User: My target is an isoprenyl transferase from Treponema denticola: MSDELKHIAIVMDGNGRWAKKRGLPRSMGHKEGLNTVKRITKAVSDLGIPYITLYIFSTENWKRTEAEVGFLMGLIKQHLKAELKFYADNNIRIEHIGNLSGLPQDIQDEINSVRDKTSAYTGTAIVLGINYGAHDEILRAIKKLNSDELASINEESFSLKLDTGKIPPVDLLIRTGGEKRLSNFLLWQSAYAELYFTDTLWPDWTVENLYEAIEDYKKRNRRYGNA

My starting nanobody is: EVQLVESGGGLVQAGGSLRLFCAASGFTVRIANIAWLRQAPGKRREWVATIGFLDSTYYADSVKDRFTISRDNAKNTVSLQMNSLKPEDTAIYFCARVRANAGIGSVSAVQYWGQGTQVTVSS

Here is the predicted structure of the unmutated complex.
Amino acid sequence: MSDELKHIAIVMDGNGRWAKKRGLPRSMGHKEGLNTVKRITKAVSDLGIPYITLYIFSTENWKRTEAEVGFLMGLIKQHLKAELKFYADNNIRIEHIGNLSGLPQDIQDEINSVRDKTSAYTGTAIVLGINYGAHDEILRAIKKLNSDELASINEESFSLKLDTGKIPPVDLLIRTGGEKRLSNFLLWQSAYAELYFTDTLWPDWTVENLYEAIEDYKKRNRRYGNA
Amino acid sequence: EVQLVESGGGLVQAGGSLRLFCAASGFTVRIANIAWLRQAPGKRREWVATIGFLDSTYYADSVKDRFTISRDNAKNTVSLQMNSLKPEDTAIYFCARVRANAGIGSVSAVQYWGQGTQVTVSS
């Protein structure tokens, strides 16, 4: 059980810096980052890892310009619509975490549509962190408790109130782009996660880099599980 | 280009042993799900064994405790040690890279097939 890898979480940092280094707009970095998302999620699916959670748009990202926020929302919508065949071909489910009602209505509709269209697939779930922040998630989960639930609360029952619900805890959390911090991503769910930080910017990340992160996880988990 | 090449097949008497090898190129076996499947004359291909990317091993009931699947990362190979062979083990044996999303043992999960190696167990 402790030797399994059920849930990878990724903070995909570096799109803006990737574009800046090339004299390109940040929007081009975000577009290239989607190619990486597809490569990496395909590899995760092929390995049979049950869950991958992606930090796509944080509650803090609303501080960006209206133009960048609008571009990112449009890119999310276009991508989800364009990738329905990819999900079908790979038996991939789409799930969402974050404050859905805080998103533009057309984005809410697209997220709900792709979740519904993929709900019967039994392979890897891609969990989209859109308008997600762990502080917000925890506060929303607390507000779902009635008096009886609060009186008998424990770690398991509280976890079921979180956006992740029955999704297993994070086993491996990866952050690209050089920073070594969680940035309000999956704080409750990552309590025992192996943390993997790399300087490589997200658009430059490869399937071989993913394999290196998984190999590092295997070495840590084996010693922990057998020590 | 992903390629899988089997070797080690041959003729062996019942009760004997044989070791099959699968050499991979175009990917690393270190982080892959690799399976052996077999096809007996006049029958459909059937799953034999899988080694998962975390080194867990799974076996069909008909071969459990007689066959052992293992991985050699340095040579980029997967092998199948077959002991206590029976005439019903006679088949063409295929190495395959598999996706686990269709469940362990599903033939539909095969992404890439090898060309196969013949194993014949005489009585």

Where does it sit?

Reply: It covers helical residues around Asp46 and Leu47 and from Tyr211 to Lys218, plus neighbouring loops. Binder Ile31 in CDR1 and Phe53 in CDR2 share a hydrophobic patch of target Leu5, Leu47, Ile49, Tyr211 and Ile214, while CDR3 meets polar Asp46 and Asn90. Numbering is sequential along each chain, without an antibody scheme. All structures and binding effects here are computed predictions, not measurements.

User: What do Ile31→Tyr and Phe53→Val do together?

Reply: Binder Ile31 rests against target Leu47, Tyr211 and Ile214, and Phe53 against Leu5, Leu47, Ile49 and Ile214. The modelled interface deteriorates, and no reliable pose emerges. Enlarging one side chain while shrinking the other may spoil the fit. The start remains the running best.

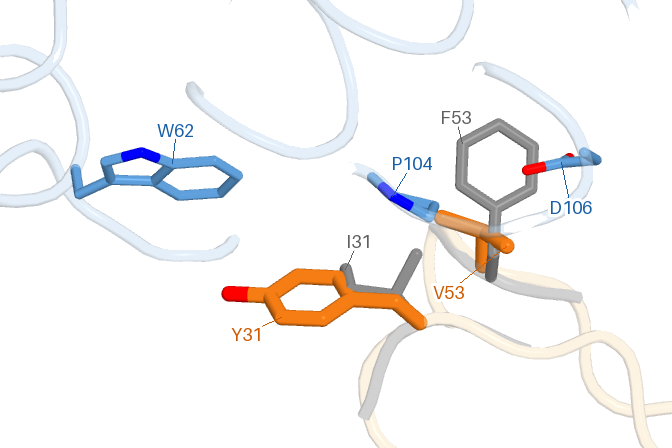
Phe53→Val and Ile31→Tyr, with the old binder overlaid on the new pose, old side chains gray, new ones orange, and target Trp62, Pro104 and Asp106 blue. Each close-up shows one of several predicted models, with close polar atoms joined by dashes; the text goes by what most predictions agree on, which may be fewer bonds.

User: And Leu54→Gln with Ala100→Gly?

Reply: Binder Leu54 lies against target Glu4, Leu5 and Lys218, while Ala100 grazes Asp46, Leu47 and Gly48. The modelled interface improves greatly, and both substitutions carry forward. Gln54 hydrogen-bonds to the Leu5 backbone, and Gly100 forms a backbone-to-backbone hydrogen bond with Asp46. An amide probably suits the exposed loop, and losing a methyl may let CDR3 approach, though their shares cannot be separated.

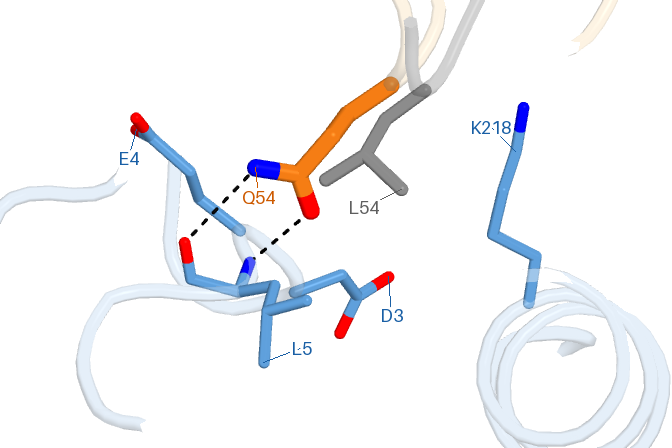
Leu54→Gln beside target Asp3, Glu4, Leu5 and Lys218.

User: What about Arg30→Ser, Arg99→Lys and Gln111→Arg?

Reply: Binder Arg30 makes a salt bridge with target Glu215, Arg99 sits near the similarly charged Lys42, and Gln111 brushes Asp46. This variant's modelled interface deteriorates. Ser30 hydrogen-bonds to Glu215 and Lys218, and Lys99 pairs with Asp46, but Arg111 finds no steady partner. Binder Asn101 also loses target Ser45, so the losses may outweigh the gains.

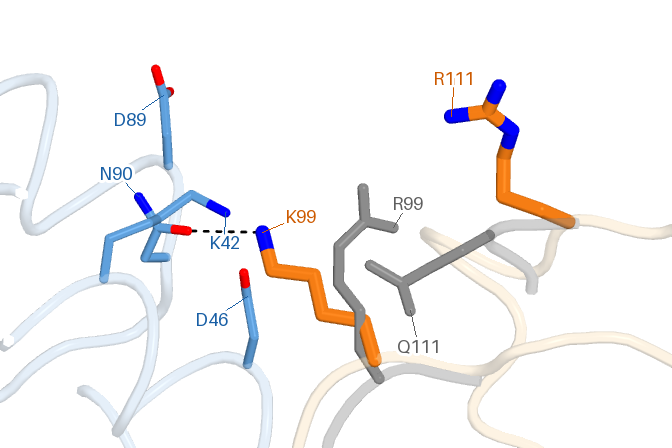
Arg99→Lys and Gln111→Arg with target Lys42, Asp46, Asp89 and Asn90.

User: How do Ile31→Met and Thr57→Ile fare?

Reply: In the running best, Ile31 touches target Leu47, Tyr211 and Glu215, while Thr57 has no lasting contact. The modelled interface improves, so both are kept. Met31 lies along Tyr211, Ile214 and Glu215, and Ile57 remains unengaged. Flexible methionine may follow the helix better than branched isoleucine, although an indirect effect from position 57 is possible.

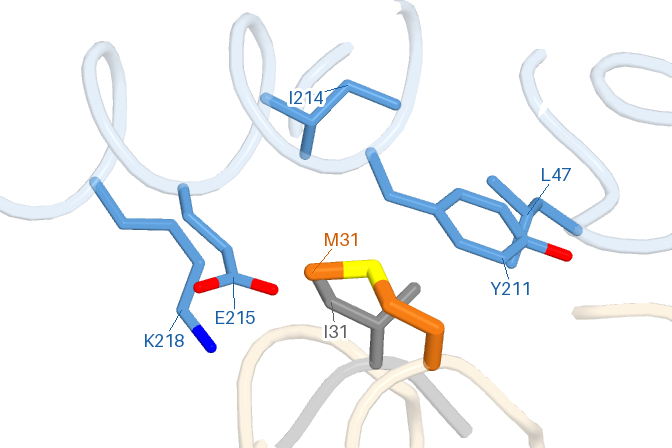
Ile31→Met among target Leu47, Tyr211, Ile214, Glu215 and Lys218.

User: What happens with Phe53→Trp and Arg99→Asn?

Reply: Binder Phe53 contacts target Leu47 and Ile49, and Arg99 now bonds with Ser45, Asp46 and Asn90. The modelled interface is about unchanged, and neither is adopted. Trp53 adds Ile214 and a hydrogen bond to the Leu47 backbone, but Asn99 holds only Asn90, and binder Gln54 lets go of Glu4 and Leu5. These shifts seem to cancel.

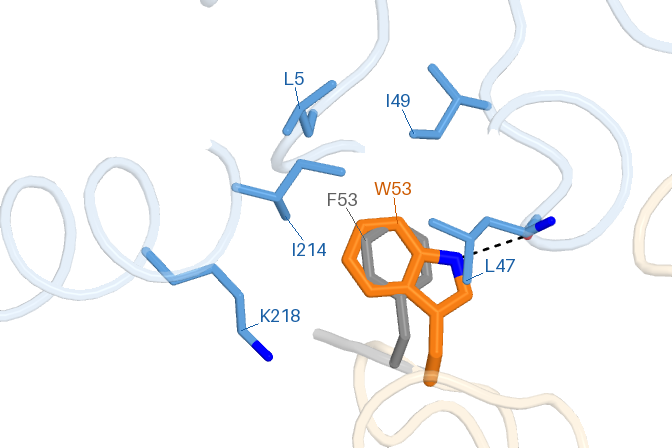
Phe53→Trp with target Leu5, Leu47, Ile49, Ile214 and Lys218.

User: And Phe53→Leu, Tyr58→Lys and Arg97→Lys?

Reply: Binder Phe53 sits on the hydrophobic patch, Tyr58 has no stable partner, and Arg97 forms a salt bridge with target Asp46. The modelled interface deteriorates sharply, leaving no dependable placement. Losing the ring at 53 is a plausible cause, but either lysine could contribute.

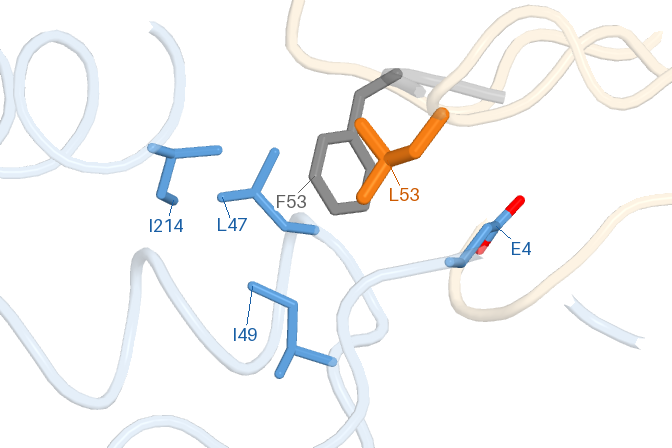
Phe53→Leu with target Glu4, Leu47, Ile49 and Ile214.

User: What of Met31→Val with Asn101→Gly?

Reply: Binder Met31 covers target Tyr211, Ile214 and Glu215, while Asn101 skims Gly48. The modelled interface probably deteriorates, so the running best stands. Val31 trades Glu215 for Leu47, Gly101 still skims Gly48, and binder Gln54 loses its Leu5 hydrogen bond. That loss, or a looser CDR3, might be responsible.

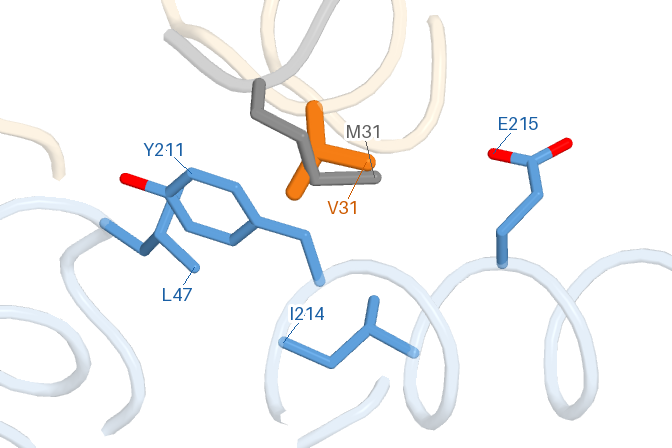
Met31→Val beside target Leu47, Tyr211, Ile214 and Glu215.

User: How about Met31→His and Gln54→Lys?

Reply: Binder Met31 lies along the target helix, and Gln54 holds target Glu4 and Leu5. Here the modelled interface deteriorates severely. Without a trustworthy pose, contacts cannot explain it, but histidine may be too polar for the patch, and lysine could be repelled by target Lys218.

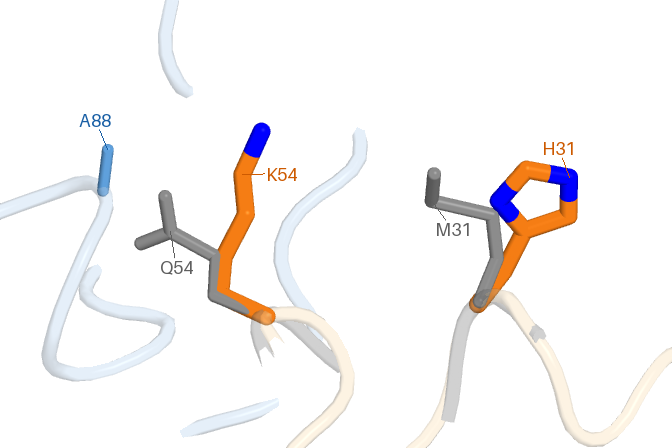
Gln54→Lys and Met31→His with target Ala88, the old binder overlaid on the new pose.

User: What follows from Arg30→Ser, Met31→Val and Gln54→Leu?

Reply: Binder Arg30 pairs with target Glu215, Met31 lies beside it, and Gln54 bonds to the Leu5 backbone. The modelled interface deteriorates. Ser30 hydrogen-bonds to Glu215 and Lys218, Val31 stays on the patch, and Leu54 touches Glu4, Leu5 and Lys218. Leucine's side chain cannot replace the amide's hydrogen bond, which is likely part of the cost.

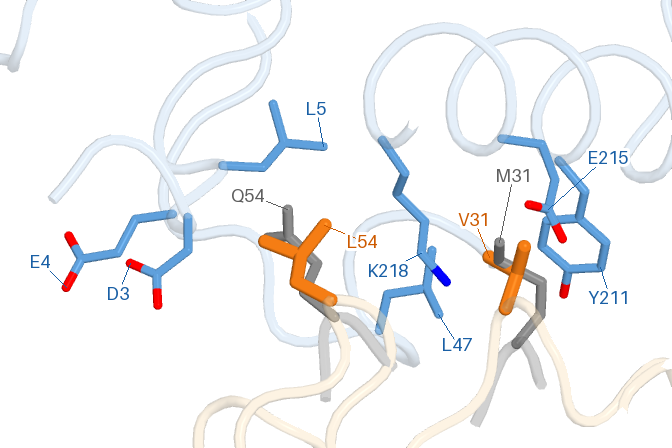
Met31→Val and Gln54→Leu with target Glu4, Leu5, Leu47, Tyr211, Glu215 and Lys218.

User: And Met31→Val with Asp55→Gly and Gln111→Met?

Reply: Binder Met31 meets target Tyr211, Ile214 and Glu215, Asp55 just reaches Lys218, and Gln111 hydrogen-bonds to Asp46. The modelled interface holds roughly level, and nothing carries forward. Val31 adds Leu47, Gly55 has no partner, and Met111 leans on Asp46. Binder Arg30 exchanges its salt bridge for hydrogen bonds to Lys218, perhaps an even trade.

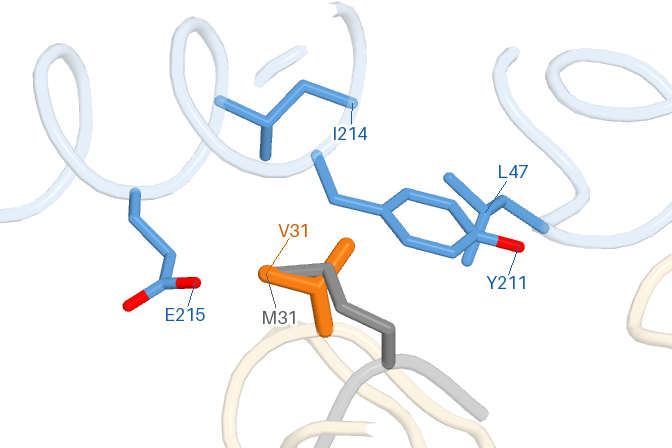
Met31→Val among target Leu47, Tyr211, Ile214 and Glu215.

User: What do Phe53→Leu and Arg99→Tyr give?

Reply: Binder Phe53 presses against target Leu47 and Ile49, while Arg99 links Ser45, Asp46 and Asn90. The modelled interface deteriorates greatly, with no convincing pose. Every variant with a smaller aliphatic residue at 53 shares that lack, suggesting the ring matters, though each carries other substitutions.

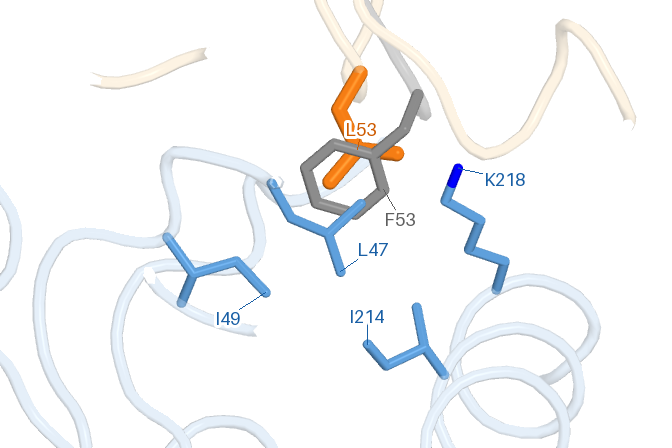
Phe53→Leu beside target Leu47, Ile49, Ile214 and Lys218.

User: How do Met31→Trp and Gln111→Lys compare?

Reply: Binder Met31 rests on the target's Tyr211 helix, and Gln111 bonds to Asp46. It is likely, though uncertain, that the modelled interface deteriorates. Trp31 covers the patch, but binder Phe53 loses its backbone hydrogen bond to Lys218, possibly through crowding. Lys111 gains a salt bridge to Asp46, which repulsion from target Lys42 may offset.

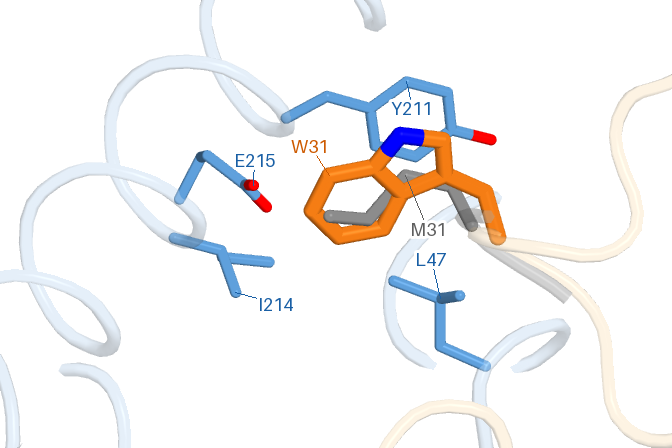
Met31→Trp with target Leu47, Tyr211, Ile214 and Glu215.

User: What about Arg30→Ser, Gly52→Thr and Ala102→Arg?

Reply: Binder Arg30 has its salt bridge to target Glu215, while Gly52 and Ala102 lack steady contacts. The modelled interface improves, making this variant the running best. Ser30 hydrogen-bonds to Glu215 and, through its backbone, to Lys218. Arg102 bonds to the backbone of target Asp89, and Thr52 stays unengaged. Since Ser30 also appears in less favorable variants, the gain may come from Arg102's reach or from Thr52 shaping CDR2.

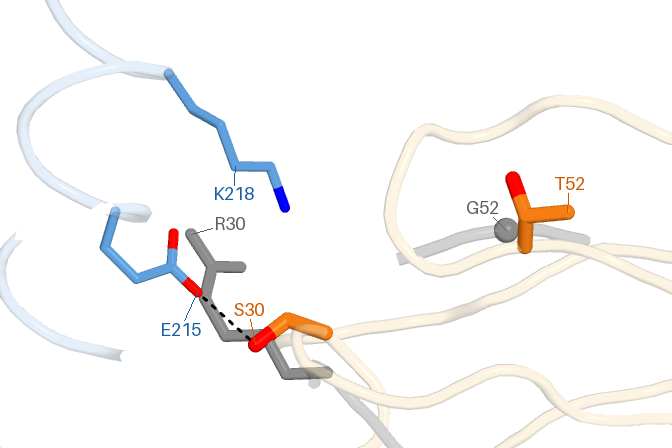
Arg30→Ser and Gly52→Thr with target Glu215 and Lys218.

User: And Gln54→Leu with Arg102→Tyr?

Reply: Binder Gln54 and Arg102 hydrogen-bond to the target backbone at Leu5 and Asp89, respectively. With this pair, the modelled interface deteriorates. Tyr102 keeps the Asp89 bond and touches Asn91, whereas Leu54 contacts Glu4, Leu5 and Lys218 without a hydrogen bond. This again points to glutamine's amide, without isolating it.

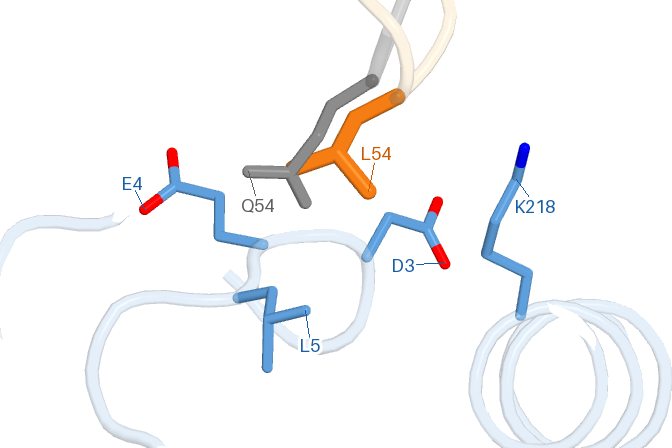
Gln54→Leu beside target Asp3, Glu4, Leu5 and Lys218.

User: What happens with Arg102→Pro and Ile104→Leu?

Reply: Binder Arg102 holds the target's Asp89 backbone, and Ile104 has no regular contact. The modelled interface deteriorates. Neither new residue engages the target, the pose shifts, and binder Ser30 loses both hydrogen bonds, although salt bridges form elsewhere. Proline cannot donate a hydrogen bond and may also bend CDR3.

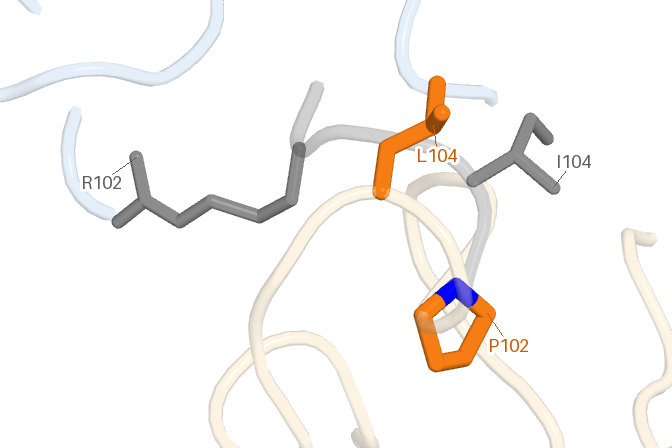
Arg102→Pro and Ile104→Leu, with the old binder overlaid on the new pose.

User: How about Ser30→Tyr, Met31→Phe and Ser56→Tyr?

Reply: Binder Ser30 bonds to target Glu215 and Lys218, Met31 spans Leu47, Tyr211, Ile214 and Glu215, and Ser56 bonds to Glu4. The result is a modelled interface that deteriorates. Tyr56 bonds to target Ser2 and the Glu4 backbone, but Tyr30 merely leans on Glu215, and Phe31 keeps only Tyr211 and Ile214. Adjacent rings may be too bulky for this helix face.

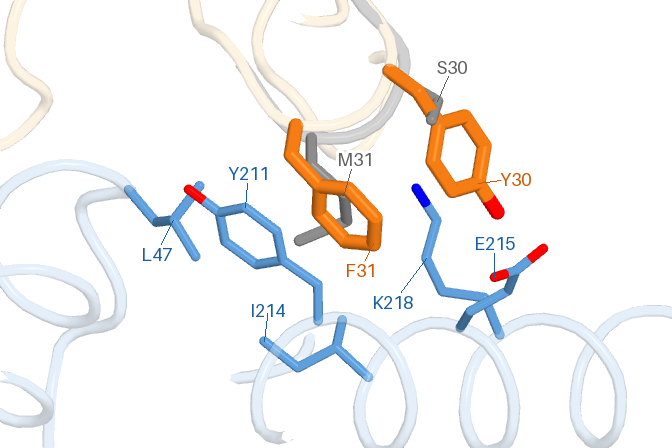
Met31→Phe and Ser30→Tyr with target Leu47, Tyr211, Ile214, Glu215 and Lys218.

User: Which design is best overall?

Reply: It carries Arg30→Ser, Ile31→Met, Gly52→Thr, Leu54→Gln, Thr57→Ile, Ala100→Gly and Ala102→Arg. Its interface is confidently modelled and improves greatly on the start. Its sequence is: EVQLVESGGGLVQAGGSLRLFCAASGFTVSMANIAWLRQAPGKRREWVATITFQDSIYYADSVKDRFTISRDNAKNTVSLQMNSLKPEDTAIYFCARVRGNRGIGSVSAVQYWGQGTQVTVSS

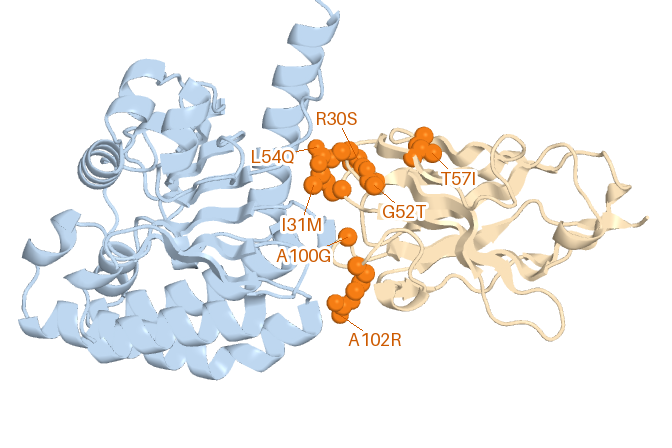
The whole final complex, with the target pale blue, the binder pale orange, and side chains that differ from the start as orange spheres.

User: What does this target want from a binder?

Reply: The predictions favor a hydrophobic centre surrounded by hydrogen bonds, many to the target's backbone. Because substitutions come in groups, each preference is an inference. At the centre, they favor an aromatic residue at binder position 53 over target Leu47 and Ile49, and a flexible, nonpolar methionine at 31 against Tyr211 and Ile214.

Around it, they favor glutamine at 54 for the target's Leu5 backbone and glycine at 100 for the Asp46 backbone. Binder Asn33 bonds to the backbone at Asp46 and Leu47, Asn101 engages Ser45 and Asn90, and a long hydrogen-bond donor at 102 reaches Asp89. Serine or arginine at 30 can serve Glu215.

The predictions disfavor variants with smaller aliphatic residues at 53, rings at 31, leucine or lysine at 54, or proline at 102. An added salt bridge to target Asp46 does not ensure stronger predicted binding, perhaps because positively charged Lys42 lies beside it.